# Mutating a minibinder against an NTP pyrophosphohydrolase

The target was an NTP pyrophosphohydrolase from Actinomycetes.

Target sequence: MDPADEVLDVVDRDDRVVGRAPRGEVYRRGLLHRCVFVLARDAEGRVFVHRRTASKLVFPSHYDMFVGGVLGAGEEYADAALREAGEELGVSGLPAPRPLFKFLYEGPGGGWWSYVHEVRCTLPVAPQASEVDWHTWLPQEELDRRVAGGDWAWVPDGLEAYRRLRAFREGGALPGGGPLPGDGARGGTQPAPGS

Starting binder: MTPEEFEQLVREMNAEFAATEARINRLAEEKGSTEDPEVLERRRELVRAMNAFLDFFFDVVFADPEIPEHNLPDVMDARGR

The two are predicted to dock like this:
């Protein structure tokens, strides 16, 4: 199947489904749709960071601290988060990613609702070498230095999601290594269920 | 500019950025550190140049209400995965 033919849910500015369209049409018309962002942490609380290959036409050699992607039509956020994390990390058997918060990203090439999650990954990762030319488990402090330092080029939506995540959690960790949304969430903040 | 000319320009600029990064990496080896102040400043300059070119890229791609057909696959790759 051509990726442009994948049918997505089209949403409004309140994340309500209002229609469906092929992904190519969604991008051509700038229609709002849904995405997941998953920050993976190892047992030490280090973050999976990866770099796009130099051969990519758009964002070559750019870093990203999230794995994730678009939701298909009728897919729930939680299911998409698990699916995308497994696919991009190259692992099976991940625990369900923990939902943290969502926000409407608006930037180059359109807008999409972005549901940010976190997942513990103790499995050996194997990202696709055709997509990723470098990856590491990066200590939280070093990740923050690279974000602030301006010496690494970051994928823009990932960078915005990370800055919002830092504001939301102040650098939290997974259970067993530190707080997650259930430990540090305010009463007015709750995980949105998929859909 | 034709779609072919635009794609060639993008590929040439990406190649120049890659060559610049290679020169910066050699400077880091000569200095013995990726954290050398000159190395970091040259990387910041490269990042700023890459971001400026991406602004130009998106200005061209989204100049019309719809993106050019030949750019759709790469825009899809940029978004996702």
């Amino acid at each position: 199947m051509d990726p442009a033919d994948e049918v997505l849910d089209v949403v409004d500015r309140d994340d309500r489904v209002v229609g469906r369209a092929p992904r190519g049409e969604v991008y051509r018309r700038g229609l709002l749709h849904r995405c997941v962002f998953v920050l993976a942490r190892d047992a030490e609380g280090r973050v999976f960071v990866h770099r796009r290959t130099a051969s990519k036409l758009v964002f070559p050699s750019h870093y990203d601290m999230f794995v994730g992607g678009v939701l298909g039509a009728g897919e729930e956020y939680a299911d998409a988060a698990l699916r995308e994390a497994g696919e991009e990390l190259g692992v099976s058997g991940l625990p369900a990613p923990r939902p943290l918060f969502k926000f409407l990203y608006e930037g180059p090439g359109g807008g999409w609702w972005s549901y940010v999650h976190e997942v513990r990954c103790t499995l050996p990762v194997a990202p696709q070498a055709s997509e990723v030319d470098w990856h590491t488990w990066l200590p939280q402090e070093e990740l923050d230095r690279r974000v602030a330092g301006g010496d690494w080029a970051w994928v823009p939506d990932g960078l915005e999601a990370y800055r919002r995540l830092r504001a939301f959690r102040e650098g939290g960790a997974l259970p067993g290594g530190g707080p997650l949304p259930g430990d540090g969430a305010r009463g007015g903040t709750q995980p949105a269920p998929g859909s | 500019m034709t779609p072919e000319e635009f794609e060639q320009l993008v590929r040439e600029m990406n190649a120049e950025f890659a060559a610049t990064e290679a020169r910066i990496n050699r400077l880091a080896e000569e200095k013995g550190s990726t954290e050398d102040p000159e190395v970091l400043e040259r990387r910041r300059e490269l990042v700023r140049a890459m971001n400026a070119f991406l602004d130009f890229f998106f200005d061209v791609v989204f100049a019309d209400p719809e993106i050019p057909e030949h750019n759709l696959p790469d825009v899809m790759d940029a978004r996702g995965r």

All structures and binding outcomes here were computed predictions, not measurements.

## Helices 2 and 3 and the adjoining loops

The first mutant carried L72->E in binder helix 3, where the leucine had rested against target G24 and Y27. Judged against the starting design, its predicted hold was neither firmer nor looser, so the start remained the current lead. The glutamate only grazed Y27, while binder H70 gained a hydrogen bond to the backbone of target R28. Such gains may have offset the lost packing.

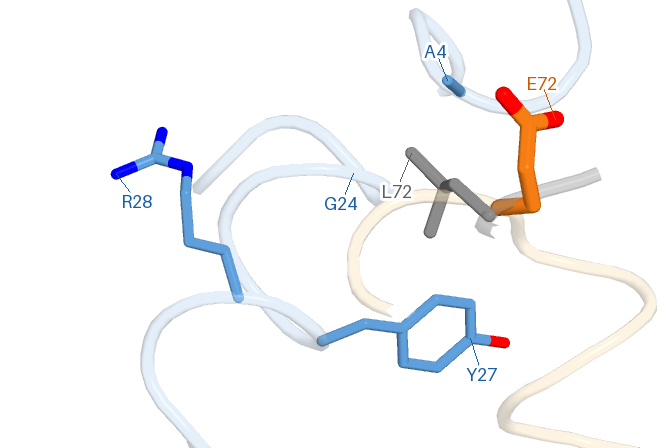
L72->E, with the old side chain in gray, the new one in orange, and target A4, G24, Y27 and R28 in blue. The close-ups each come from a single predicted structure, whose polar contacts are dashed; the discussion ignores those that don't recur across predictions.

V47->S and F58->Y were combined in helix 2. The valine had touched target D151, W152 and A153, and the phenylalanine target F59 and P108. Predicted affinity fell sharply, and neither mutation was kept. The serine hydrogen-bonded to the backbone of D151 and A153 but left W152, and the tyrosine lost P108. Polar bonds were perhaps poor substitutes for nonpolar packing, though either mutation could have been responsible.

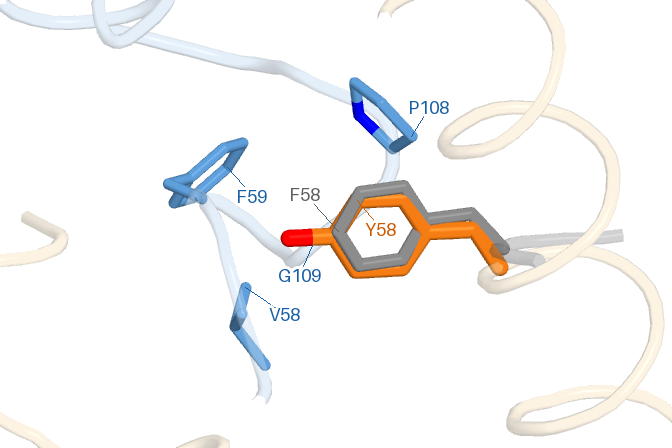
F58->Y beside target V58, F59, P108 and G109.

The next mutant paired V47->N, facing target D151 to A153, with L72->D, facing target G24 and Y27. The takeaway was that modelled binding deteriorated greatly, and the lead stood. Both new side chains made only glancing contact, and binder E21 lost its salt bridge to target R51. Because position 72 had tolerated glutamate, suspicion fell on the loss of valine, but that change was not isolated.

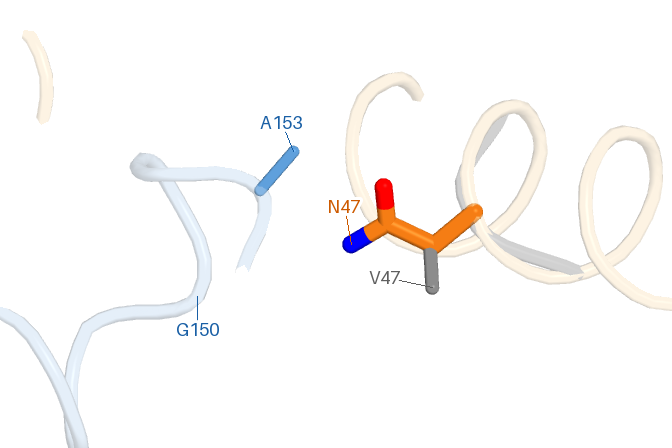
V47->N near target G150 and A153, with the old binder laid onto the new pose.

E69->Q in helix 3 came with R79->L in the binder's tail. The glutamate had lacked a steady partner, while the arginine had touched target Y27, G109 and W112 and hydrogen-bonded to the G109 backbone. The predicted hold was firmer, and this mutant became the current lead. The leucine kept all three neighbours without the hydrogen bond, the glutamine brushed target R28, and binder E7 reached target L57. A nonpolar residue plausibly suited the aromatic surroundings of position 79, although credit belonged to the pair.

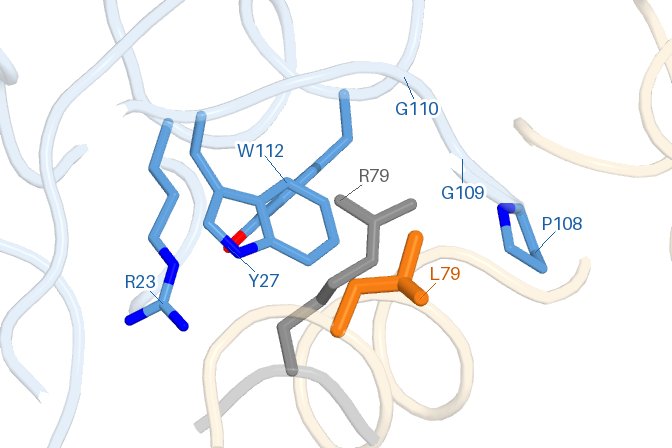
R79->L among target R23, Y27, P108, G109 and W112.

D74->N removed a charge from a helix 3 residue lying against target L57. Predicted affinity stayed flat, and the mutation was not adopted. The asparagine still touched L57, suggesting that this contact did not depend on charge.

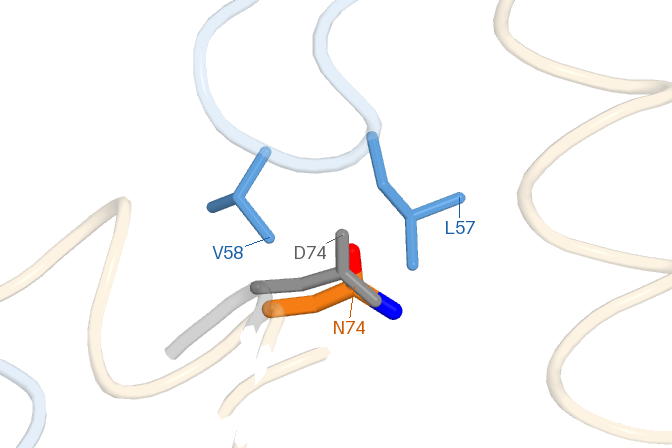
D74->N beside target L57 and V58.

R44->L and F62->I both altered helix 2. The arginine had hydrogen-bonded to the backbone of target G149 and touched G150 and D151; the phenylalanine had covered target P108 and G109. Expected binding deteriorated severely, and both were dropped. The mutant could not be placed reliably on the target, so no new contacts could be read. Losing the hydrogen bond, the aromatic ring or both may have been the cause.

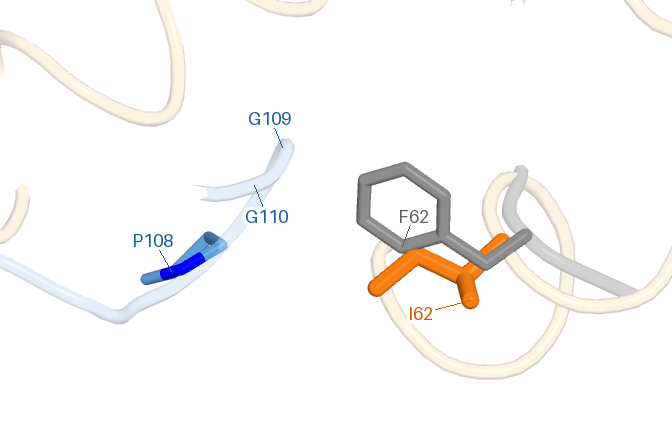
F62->I near target P108, G109 and G110, with the mutant laid onto the earlier design's pose.

A78->S added a hydroxyl to a helix 3 residue nestled against target V58 and F59. Compared with the current lead, the predicted hold was looser, so alanine stayed. The serine formed hydrogen bonds with target R52, L57 and V58 but left F59, and binder D77 lost its salt bridge to R52. In this lead, accommodating the hydroxyl apparently disturbed nearby contacts.

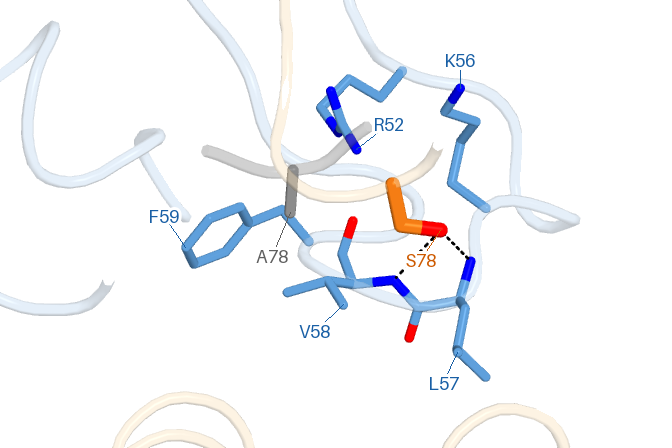
A78->S among target R52, K56, L57, V58 and F59.

## The patch around target D151

E35->T, in a binder loop, was combined with R44->N. The glutamate had formed salt bridges with target R145 and R146, and the arginine had engaged target G149 to D151. Computed affinity dropped steeply, leaving the lead unchanged. No dependable complex emerged. Threonine could not supply the negative charge, and asparagine may have lacked the arginine's reach, but their effects could not be separated.

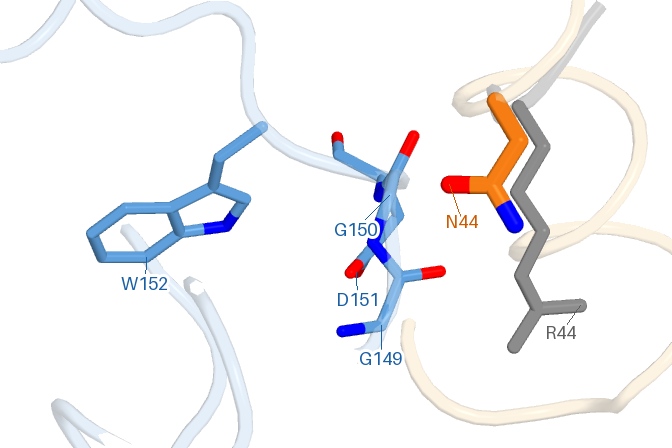
R44->N near target G149, G150, D151 and W152, with the mutant laid onto the earlier design's pose.

R43->E reversed the charge of a helix 2 residue that had leaned on target D151. The upshot was a large deterioration in predicted binding, and arginine was retained. The binder's position became uncertain, and repulsion between the glutamate and D151 was a plausible cause.

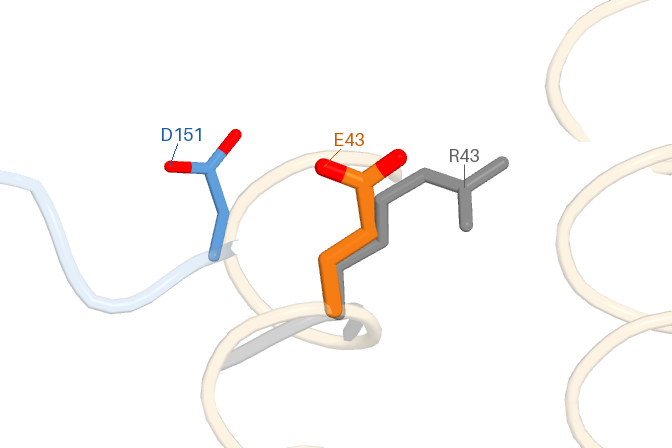
R43->E near target D151, with the mutant laid onto the earlier design's pose.

## Helices 1 and 2 and the tail

F58->M replaced the helix 2 ring that had touched target F59 and P108. The modelled hold was about as firm as the current lead's, and phenylalanine stayed. The methionine kept only P108, while binder L54 traded target H62 for P156. A flexible nonpolar side chain seemed sufficient here.

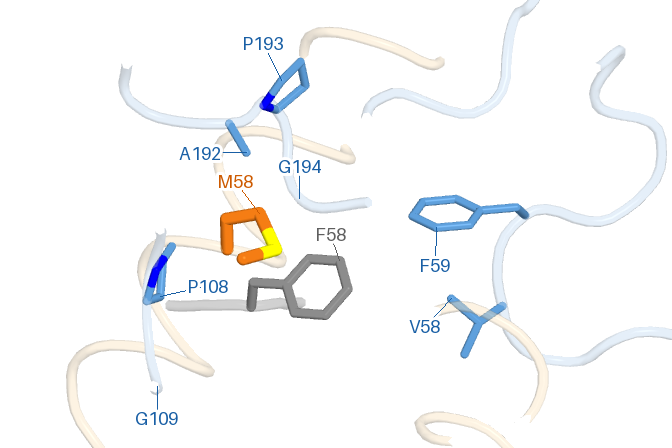
F58->M beside target V58, F59, P108 and G109.

R81->Q changed the binder's terminal residue, which had formed salt bridges with target D64 and D157, touched F37 and G68, and hydrogen-bonded to the F66 backbone. Predicted affinity was level, and the lead stood. The glutamine made only faint contacts, so the contacts did not explain the result. A mobile chain end may have contributed less than it appeared to.

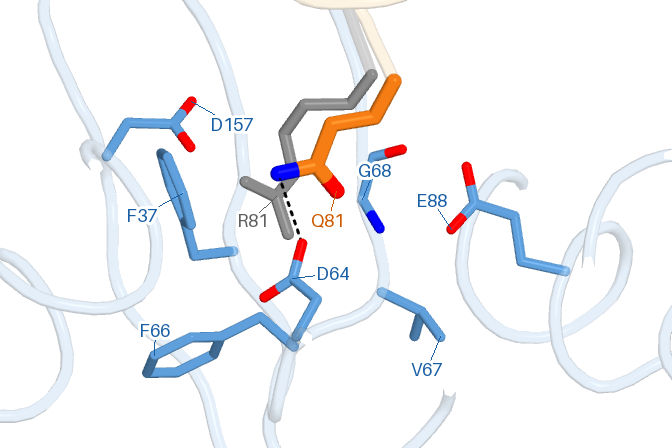
R81->Q among target F37, D64, F66, G68 and D157.

N14->S in helix 1 accompanied V47->I. The asparagine had hydrogen-bonded to the backbone of target L57 and touched P60, while the valine had sat against target D151 to A153. The takeaway was much poorer predicted binding, and neither was kept. No trustworthy arrangement of the complex was found. Serine may have been too short for the hydrogen bond, or isoleucine too bulky for the valine's place.

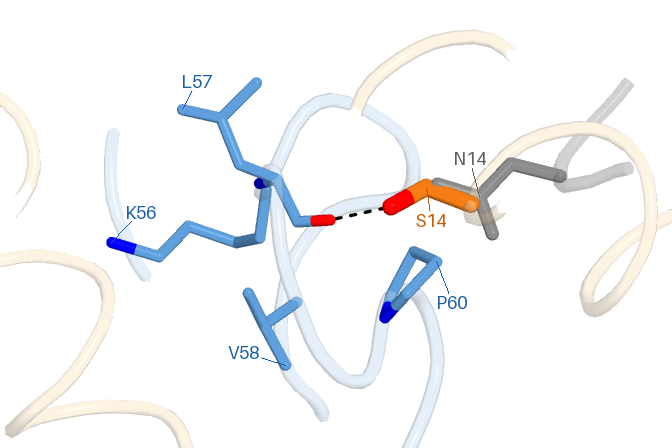
N14->S near target K56, L57, V58 and P60, with the mutant laid onto the earlier design's pose.

R43->Y put an aromatic ring in place of the arginine beside target D151. Judged against the current lead, the predicted hold was far looser, and the mutant was set aside. The binder shifted, the tyrosine merely skimmed target R163, and binder E35 lost its salt bridge to target R146. Since both acidic and neutral replacements had fared badly, the arginine's positive charge or shape probably mattered in itself.

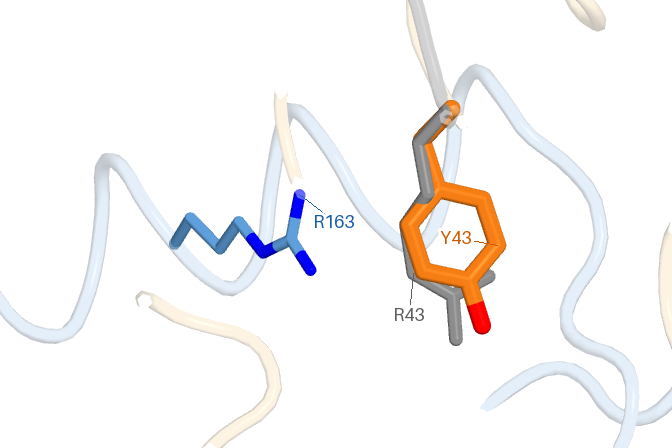
R43->Y near target R163, with the old binder laid onto the new pose.

## The surfaces around target F59 and R28

L54->Y enlarged a helix 2 residue that had touched target F59 and H62. Predicted affinity rose, and the mutant became the current lead. The tyrosine spanned target V58, F59, P60 and H62, while binder M50 gained contact with H62 and binder L79 with target P108. The broad ring probably covered this largely nonpolar surface more fully than leucine had.

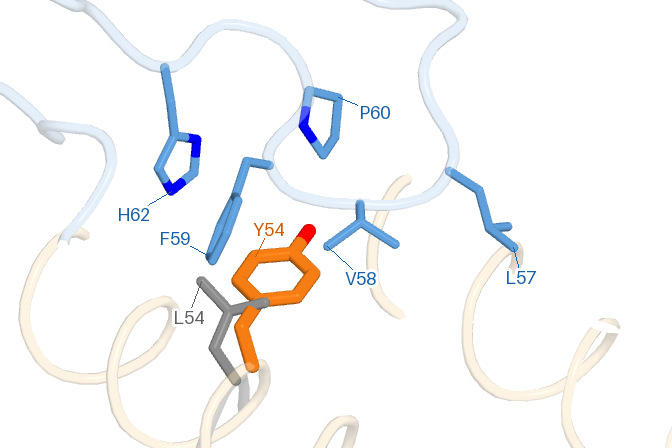
L54->Y beside target L57, V58, F59, P60 and H62.

P68->L replaced a helix 3 proline that had made no consistent contact with the target. Modelled binding improved, and the mutation was carried forward. The leucine lay against target R28, and the backbone of binder G80 gained a hydrogen bond to target D157, although binder R81 lost its bond to target F66. Leucine may have exploited the nonpolar stem of R28, or removing proline may have let the helix settle differently.

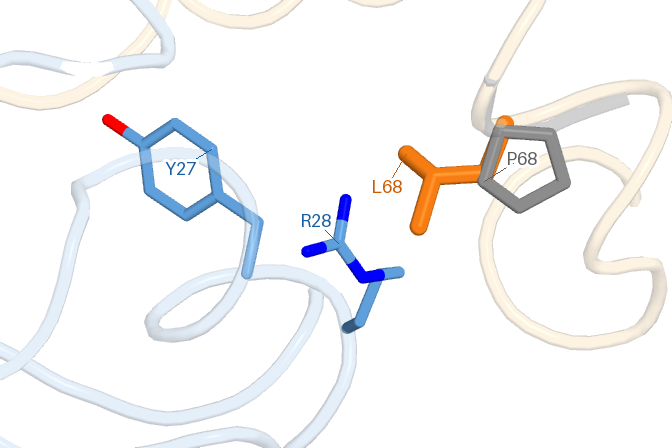
P68->L beside target Y27 and R28.

Y54->F was paired with A78->S. The tyrosine had covered target V58, F59, P60 and H62, and the alanine had touched V58 and F59. The predicted hold was neither firmer nor looser than the current lead's, so neither was adopted. The phenylalanine lost only H62, suggesting that the ring mattered more than its hydroxyl. This time the serine kept F59, so its earlier cost may have depended on context, or been masked here by the accompanying mutation.

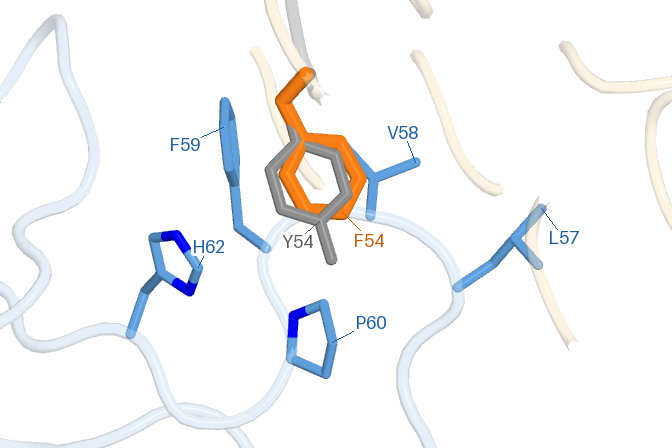
Y54->F beside target L57, V58, F59, P60 and H62.

## The whole interface

The best design carried L54->Y, P68->L, E69->Q and R79->L. It was predicted to bind far better than the start, and its interface was modelled with confidence.

Final binder: MTPEEFEQLVREMNAEFAATEARINRLAEEKGSTEDPEVLERRRELVRAMNAFYDFFFDVVFADPEILQHNLPDVMDALGR

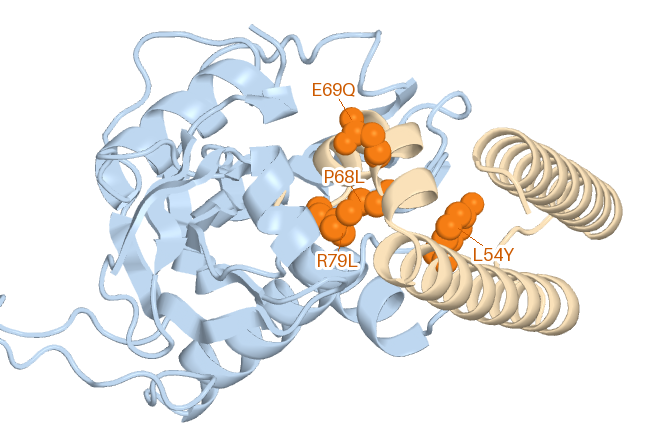
The final complex, with the target in pale blue, the binder in pale orange and side chains that differ from the start as orange spheres.

The predictions favored broad nonpolar coverage of target L57 to H62, with an aromatic ring at binder position 54, supported by binder M50, F57 and either phenylalanine or methionine at 58. Alanine was the safer choice at 78. They also favored leucine at 68, against target R28, and leucine at 79, against target P108 and W112, although the latter was tested only alongside glutamine at 69.

Near target D151, the clearest preference was for arginine at binder position 43. Evidence from double mutants alone also argued for keeping the binder's compact V47, the hydrogen bonds that its N14 and R44 made to the target backbone, its acidic E35 facing target R146, and its aromatic F62. Binder positions 72, 74 and 81 each tolerated a polar substitution. The changes the predictions most discouraged were replacing binder R43 and, less certainly, disturbing its neighbours R44 and V47 or trading close packing for new hydrogen bonds.